Student: The target is MraZ, a transcriptional regulator from Actinomycetota, and the binder is a 64-residue minibinder.

Target sequence: MCGTQWRRRGGRVAELLGTHSYQLDPKGRVSLPSRFREAFADGAVLTLGQDGCLFCFPRAEWEVRSGEVRNPPLSDAEGRAYARMFFGKAEAVELDSQGRLLIPQRLRSELGIRKEVVVLGVFDRMEIWDKDAHGRYEQSHGGAYQAGTLEPGTR

Starting design: MLAYFSPEERRLMVRFALRQARKYRRKARRARRSGRRDAARDYYRRYRNFYQFYQAYLYFKANQ

Folding the sequences together gives this model.
């Protein structure tokens, strides 16, 4: 048996997997894959991801991640800069009764997220992308392989 | 998104991330040696999260 893994019933909710295409409704809500909904039943936090997407953390994962960054000493300029990035664009959201998640208009505007979105599981978080931006990212990622940005295995 | 921050802010954020990555790698190794498997897995996950931020910065910088 792998280490700890005594997760709640059925809920191996920390395994968010797969890529799904959806459309936002007129209010900016996205339906989640049914397998993702339990992971976000106690709430979620949206924040800016590194590549022009939204990261969406289940509340439990957010508590762990935010604890790593929370309340840096006032003298710690590096910690303050990271905390401003980490918390300054974050928004707590909840699923509605139909399993939909509202993406605040401010975040949609900042990332250029329009009607068509890609939702993908990245194991312990979900990512939400504008569909065209995701497509451009995948093309650039293929180029990164060609540029040989590489890696670890060489030594 | 890293583009919303100044180069100075990005450098500070990266230094923090690398500092945290080193911290949690050490904690993961220590927990593993002590047989604390749940803690070791949690520390390693934290290490990986901060290291992934550093990797994202490298890609962002290379594509400026």
């Amino acid at each position: 048996m792998c280490g700890t893994q005594w997760r709640r019933r059925g809920g191996r909710v920390a395994e968010l997997l797969g890529t799904h295409s959806y459309q936002l409704d007129p209010k900016g809500r996205v339906s989640l894959p049914s397998r993702f909904r339990e992971a976000f039943a106690d709430g979620a936090v949206l924040t800016l991801g590194q590549d022009g997407c939204l990261f969406c953390f289940p509340r439990a994962e957010w508590e762990v991640r935010s604890g790593e960054v929370r309340n840096p000493p006032l003298s710690d300029a590096e910690g303050r800069a990271y905390a401003r990035m980490f918390f300054g664009k974050a928004e707590a959201v909840e699923l509605d009764s139909q399993g939909r998640l509202l993406i605040p208009q401010r975040l949609r505007s900042e990332l250029g997220i329009r009607k068509e979105v890609v939702v993908l599981g990245v194991f312990d978080r979900m990512e939400i992308w504008d569909k065209d931006a995701h497509g451009r990212y995948e093309q650039s990622h293929g180029g990164a392989y060609q540029a040989g940005t590489l890696e670890p295995g060489t030594r | 998104m890293l583009a919303y921050f100044s180069p100075e802010e990005r450098r500070l954020m990266v230094r923090f991330a690398l500092r945290q990555a080193r911290k949690y790698r050490r904690k993961a190794r220590r927990a593993r040696r002590s047989g604390r498997r749940d803690a070791a897995r949690d520390y390693y996950r934290r290490y990986r999260n901060f290291y992934q931020f550093y990797q994202a910065y490298l890609y962002f910088k290379a594509n400026q």

How does the binder sit?

Tutor: Every structure and outcome here is computed, with no experimental measurement behind it. The binder lays two helices against the target. Its L12, M13, F16, F50 and F53 cover a patch that includes the target's V69, G79, A81, Y82 and M85. Around that patch, binder arginines form salt bridges: R19 with D76 and E78, R45 with E61, and R46 with E68. In the binder's N-terminal loop, Y4 rests on the target's E110 and F5 on M85. Each swap is judged against the baseline, the best design so far.

Student: What's the verdict on M1E?

Tutor: Unfavorable, with much weaker predicted binding. The binder's M1 only grazes the target's L48, yet with glutamate there the design has no reliable pose. A negative charge may be hard to accommodate beside that greasy side chain.

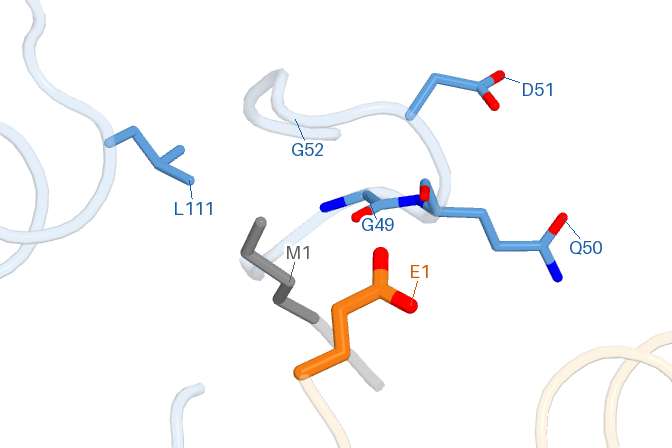
M1E is shown near the target's G49, Q50 and D51, with the old side chain gray, the new one orange and target residues blue. Throughout, dashed lines are the polar contacts of just the one model drawn; only those that persist from model to model count as bonds in the text.

Student: Would Y4L+F5Y hurt the binder's grip?

Tutor: No, it is predicted to improve it, and this becomes the baseline. Leucine at binder position 4 gives up steady contact with the target's E110, while Y5 keeps a ring against M85. These contacts don't explain the gain, and neither swap can be credited alone.

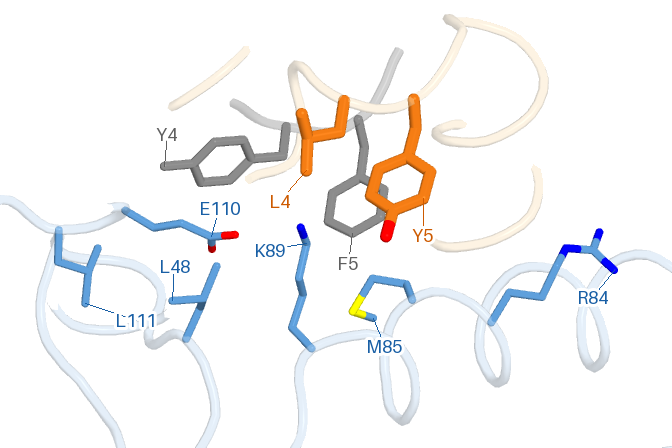
Y4L+F5Y is shown with the target's M85, K89 and E110.

Student: Does F16L raise, lower or preserve binding?

Tutor: It lowers predicted binding sharply. F16, in the binder's first helix, lies across the target's E78, G79 and Y82, and with leucine no convincing pose remains. Glycine has no side chain, so it probably leaves a surface that a broad, flat ring covers better than a branched chain.

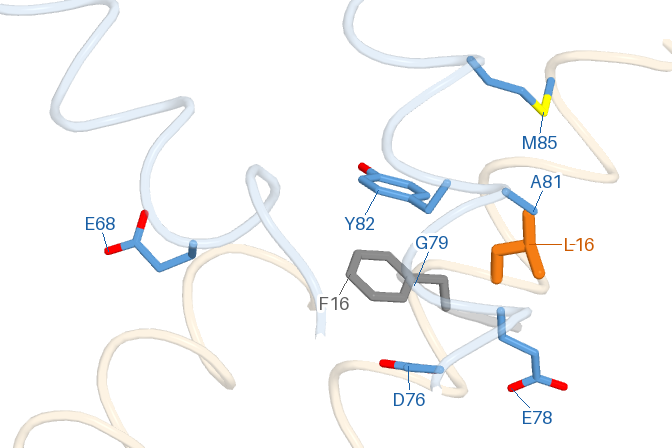
F16L is shown with the target's E78, G79 and Y82.

Student: Is Y5M+R46L a favorable change?

Tutor: No, it is predicted to be strongly unfavorable, and the binder's placement becomes uncertain. The design loses both the ring on the target's M85 and the second-helix arginine that pairs with E68. Either loss could be responsible.

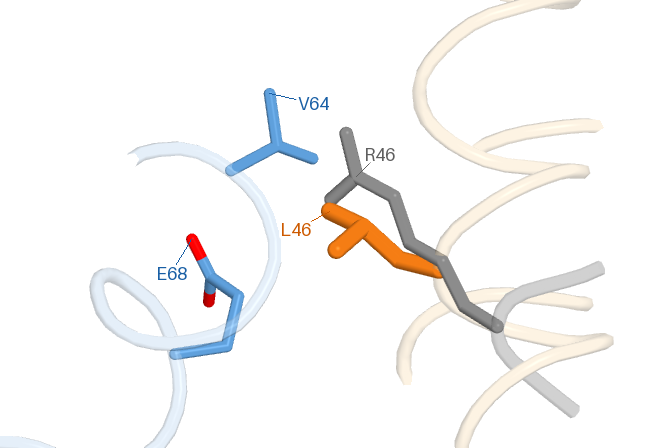
R46L is shown with the target's V64 and E68.

Student: How does Q20K alter the interaction?

Tutor: The predicted interaction is enhanced, so K20 joins the baseline. Q20, in the binder's first helix, hydrogen-bonds to the backbone of the target's E68, whereas lysine only brushes that residue in this model. A positive charge plausibly suits the acidic surroundings, though the direct contact is too light to establish that.

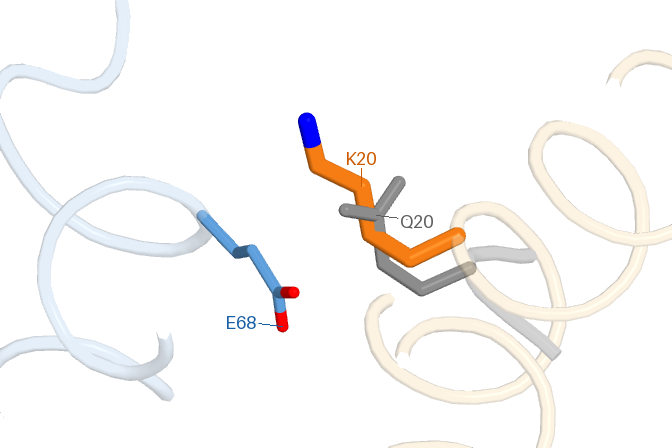
Q20K is shown with the target's E68.

Student: What's the verdict on Y5K+F50K?

Tutor: Much weaker binding is expected, with no dependable pose. The binder's Y5 sits on the target's M85, and F50, in the second helix, on E68, V69 and Y82. Lysines replace both rings with flexible, charged chains that are probably costly to bury, but their effects can't be separated.

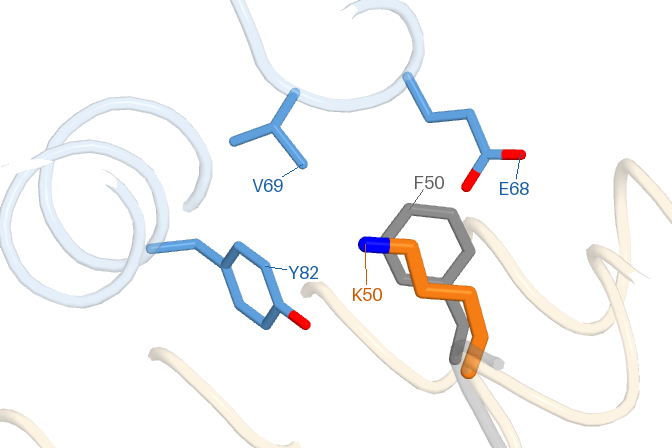
Y5K+F50K is laid onto the earlier design's pose, showing F50K with the target's E68, V69 and Y82.

Student: Would F16L+N49Q hurt the grip?

Tutor: Yes, predicted binding weakens greatly and the pose is no longer trustworthy. N49, in the binder's second helix, lies against the target's R65 and hydrogen-bonds to it. The longer glutamine might disturb that, but F16L alone already causes such a drop, so this says little about position 49.

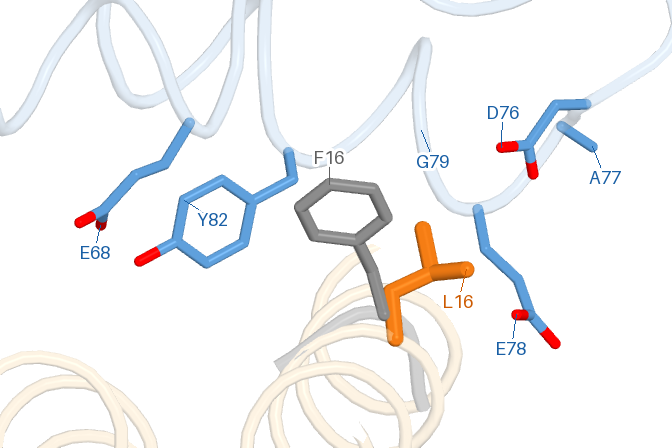
F16L+N49Q is laid onto the earlier design's pose, showing F16L with the target's E78, G79 and Y82.

Student: Does L12V+F50Y raise, lower or preserve binding?

Tutor: It lowers computed binding steeply, leaving no clear pose. Valine shortens the binder side chain that reaches the target's E78 and A81, while tyrosine adds a hydroxyl to the ring against E68, V69 and Y82. A gap at one site or a buried polar group at the other could account for it.

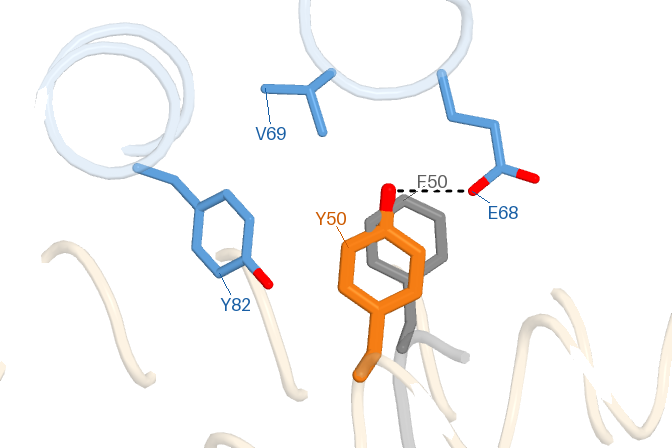
F50Y is shown with the target's E68, V69 and Y82.

Student: Is L2W+Y24I favorable?

Tutor: Yes, the prediction is favorable, and both swaps enter the baseline. The binder's L2 has no lasting contact, but tryptophan reaches the target's Q50. Position 24 just skims E68 with either side chain. Elsewhere, the binder's R15 gains a salt bridge to E78, and K20 settles against E68 and hydrogen-bonds to its backbone, while M1 leaves L48 and R46 packs less against E68. The new tryptophan contact is a plausible contributor, but it isn't isolated.

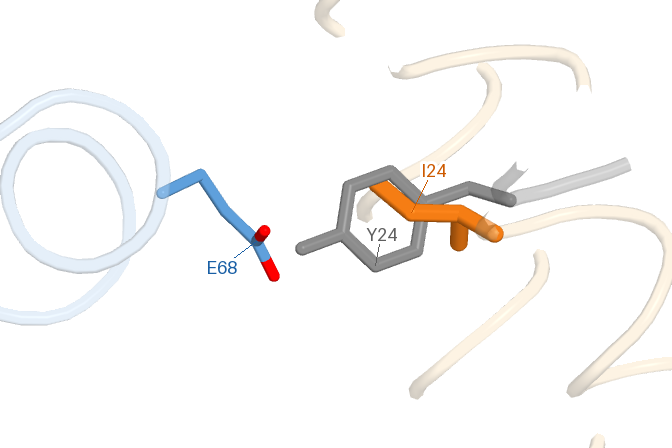
Y24I is shown with the target's E68.

Student: How does F16Y alter the interaction?

Tutor: It leaves the predicted interaction about the same, so F16 stays. Tyrosine keeps the ring on the target's E78, G79 and Y82, reaches V69 and hydrogen-bonds to the backbone of E68. Meanwhile the binder's K20 loses a salt bridge it makes with E68 in the baseline, so gain and loss may cancel.

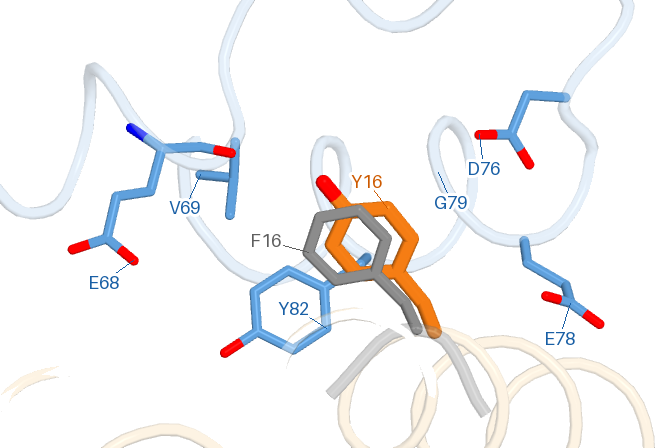
F16Y is shown with the target's E68, V69, E78, G79 and Y82.

Student: What's the verdict on A56S?

Tutor: No real change in predicted binding, and the baseline stands. In the binder's second helix, alanine and serine both rest against the target's Q50, and the hydroxyl finds no new hydrogen bond to the target. The binder's R45 also comes near the like-charged R65, with no evident net cost.

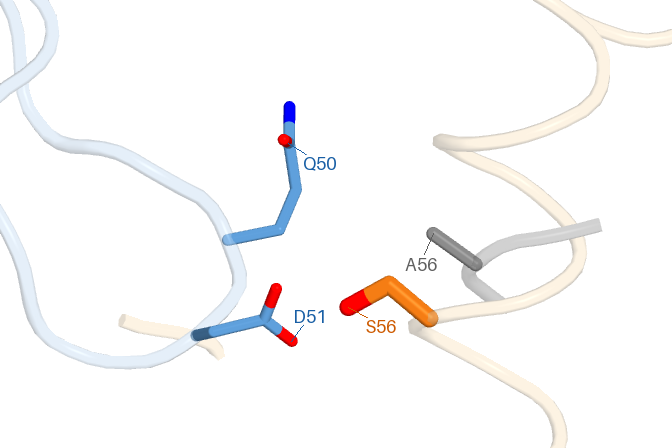
A56S is shown with the target's Q50 and D51.

Student: Would M1F hurt the grip?

Tutor: No, the modelled grip improves, making this the baseline. By now the binder's M1 lies against the target's Q50 and M85. Phenylalanine keeps those contacts and adds L48, so a rigid, nonpolar ring seems to fill the site more fully. The binder's R45 again approaches R65.

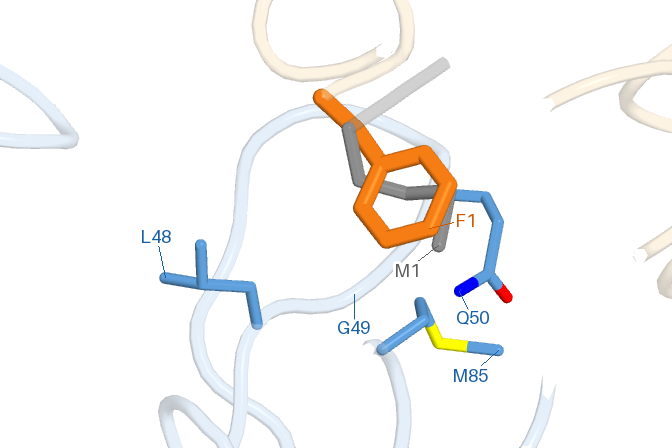
M1F is shown with the target's L48, Q50 and M85.

Student: Does E9P+Y59I raise, lower or preserve binding?

Tutor: It lowers predicted binding. Binder position 9 hardly meets the target's A81 either way, but isoleucine at 59 loses the contact that tyrosine makes with H141. That loss may matter, though proline could also unsettle the first helix.

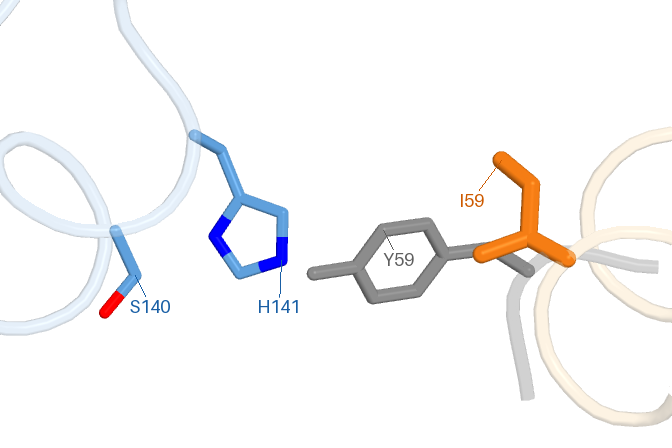
Y59I is shown with the target's S140 and H141.

Student: Is R48M favorable?

Tutor: It is predicted to be neutral, and isn't kept. Neither side chain at this position in the binder's second helix holds a contact with the target, which probably explains why the charge is dispensable.

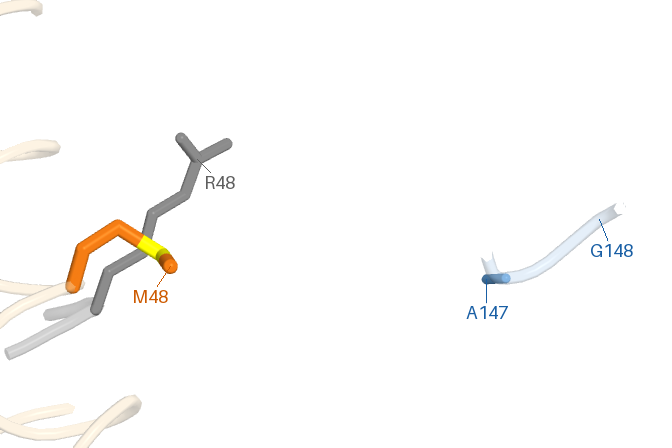
R48M is shown with the target's A147 and G148.

Student: How does R48L+Q52S alter the interaction?

Tutor: The computed interaction is essentially unaltered, as is the baseline. Neither binder position engages the target steadily, before or after, so both appear to lie outside the working interface.

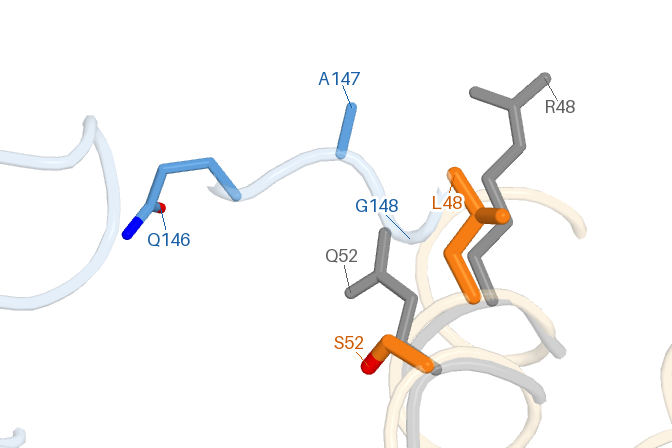
R48L+Q52S is shown with the target's Q146, A147 and G148.

Student: What's the verdict on W2F+F16Y?

Tutor: Unfavorable, with weaker predicted binding. The smaller ring at binder position 2 still meets the target's Q50. Y16 again adds V69, but this time without the backbone hydrogen bond, and K20 loses both its packing and its salt bridge with E68. F16Y alone is neutral on an earlier baseline, which casts suspicion on W2F without settling the cause.

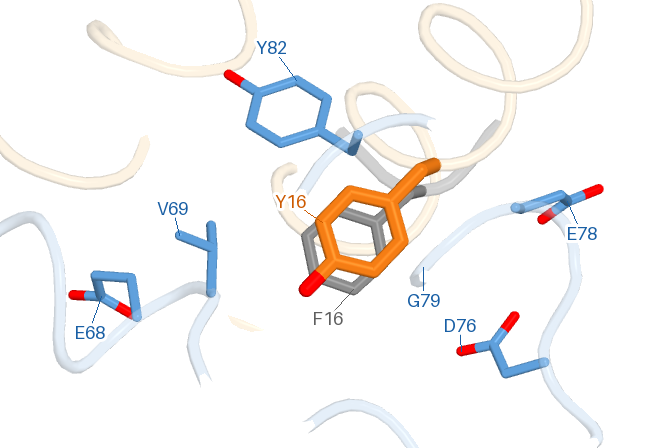
F16Y is shown with the target's E68, V69, G79 and Y82.

Student: Would E9F+I24V hurt the grip?

Tutor: Yes, binding is expected to weaken. Phenylalanine at binder position 9 makes fuller contact with the target's A81, and valine at 24, like isoleucine, only grazes E68. The binder's R46 gains packing against E68 as K20 loses it. These shifts offer no clear explanation, but they show that added contact needn't improve a design.

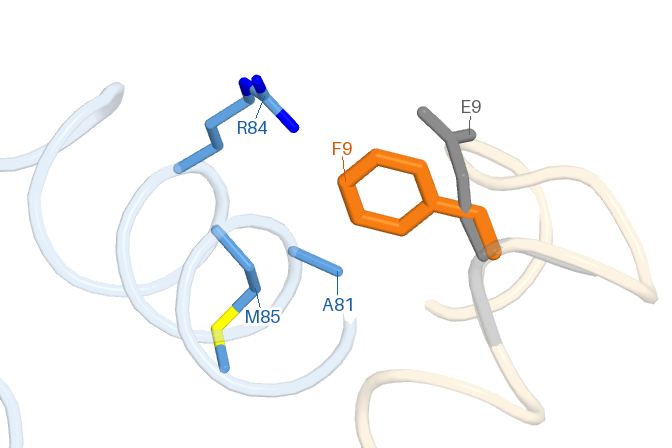
E9F is shown with the target's A81, R84 and M85.

Student: Does F1Y raise, lower or preserve binding?

Tutor: It lowers predicted binding by a wide margin. Tyrosine still touches the target's L48, Q50 and M85 and adds G49, while the binder's distant Y59 loses H141. The only chemical difference is a hydroxyl. Together with M1E, this suggests that the site tolerates polar groups poorly.

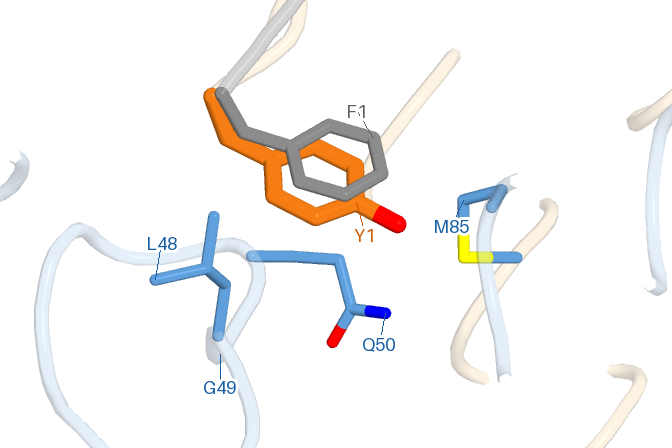
F1Y is shown with the target's L48, G49, Q50 and M85.

Student: Is F16K favorable?

Tutor: No, the prediction is strongly unfavorable, and no credible pose emerges. The target's acidic D76 and E78 are close, but charge apparently can't replace the binder's ring over G79 and Y82. Of the residues tried here, only the aromatic ones hold the pose.

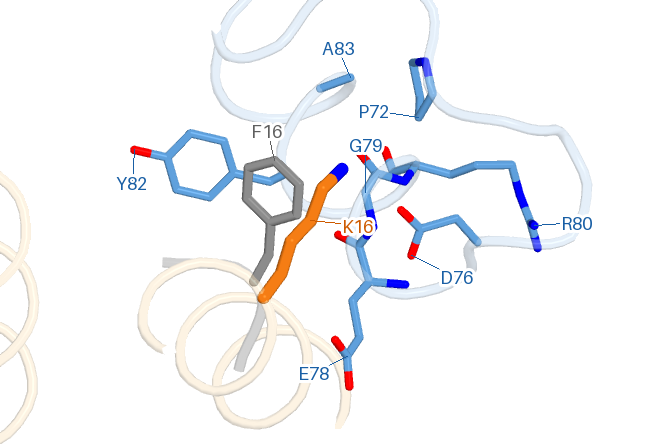
F16K is laid onto the earlier design's pose, with the target's D76, E78, G79 and Y82.

Student: Which design comes out best overall?

Tutor: The one carrying M1F+L2W+Y4L+F5Y+Q20K+Y24I. Its predicted binding is far better than the starting design's, and its interface is modelled with confidence.

Final design: FWALYSPEERRLMVRFALRKARKIRRKARRARRSGRRDAARDYYRRYRNFYQFYQAYLYFKANQ

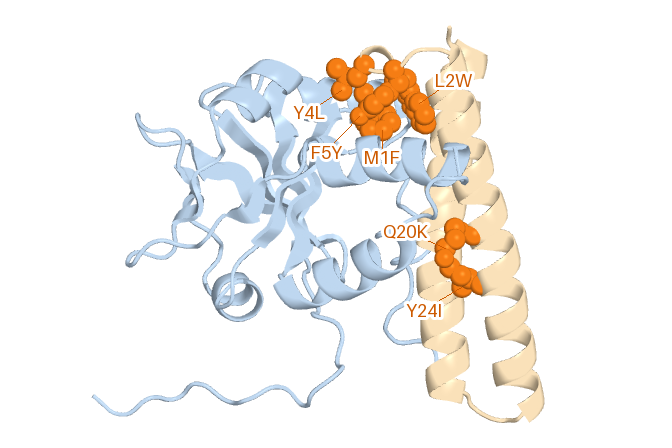
The final complex is shown with the target pale blue, the binder pale orange and side chains that differ from the start as orange spheres.

Student: So what does this target want from a binder?

Tutor: The predictions favor a nonpolar, largely aromatic core. Binder position 16 needs a ring over the target's G79 and Y82, and position 1 does best with phenylalanine against L48, Q50 and M85. The best design also has W2 on Q50, Y5 on M85, L12 on A81, F50 on V69 and Y82, and Y59 on H141, though these are varied only in paired swaps. M13 and F53 cover Y82 and M85 and remain untested.

Around the core, the models favor positive charges facing the target's acidic residues: R19 at D76 and E78, K20 and R46 at E68, and R45 at E61 and D124. Only K20 is supported by a single swap. Binder positions 48 and 52 look permissive, and 56 accepts alanine or serine.

The predictions argue against glutamate or tyrosine at position 1 and against leucine or lysine at 16. They also advise caution in removing the rings at 5, 50 or 59, or in adding even a hydroxyl at 50.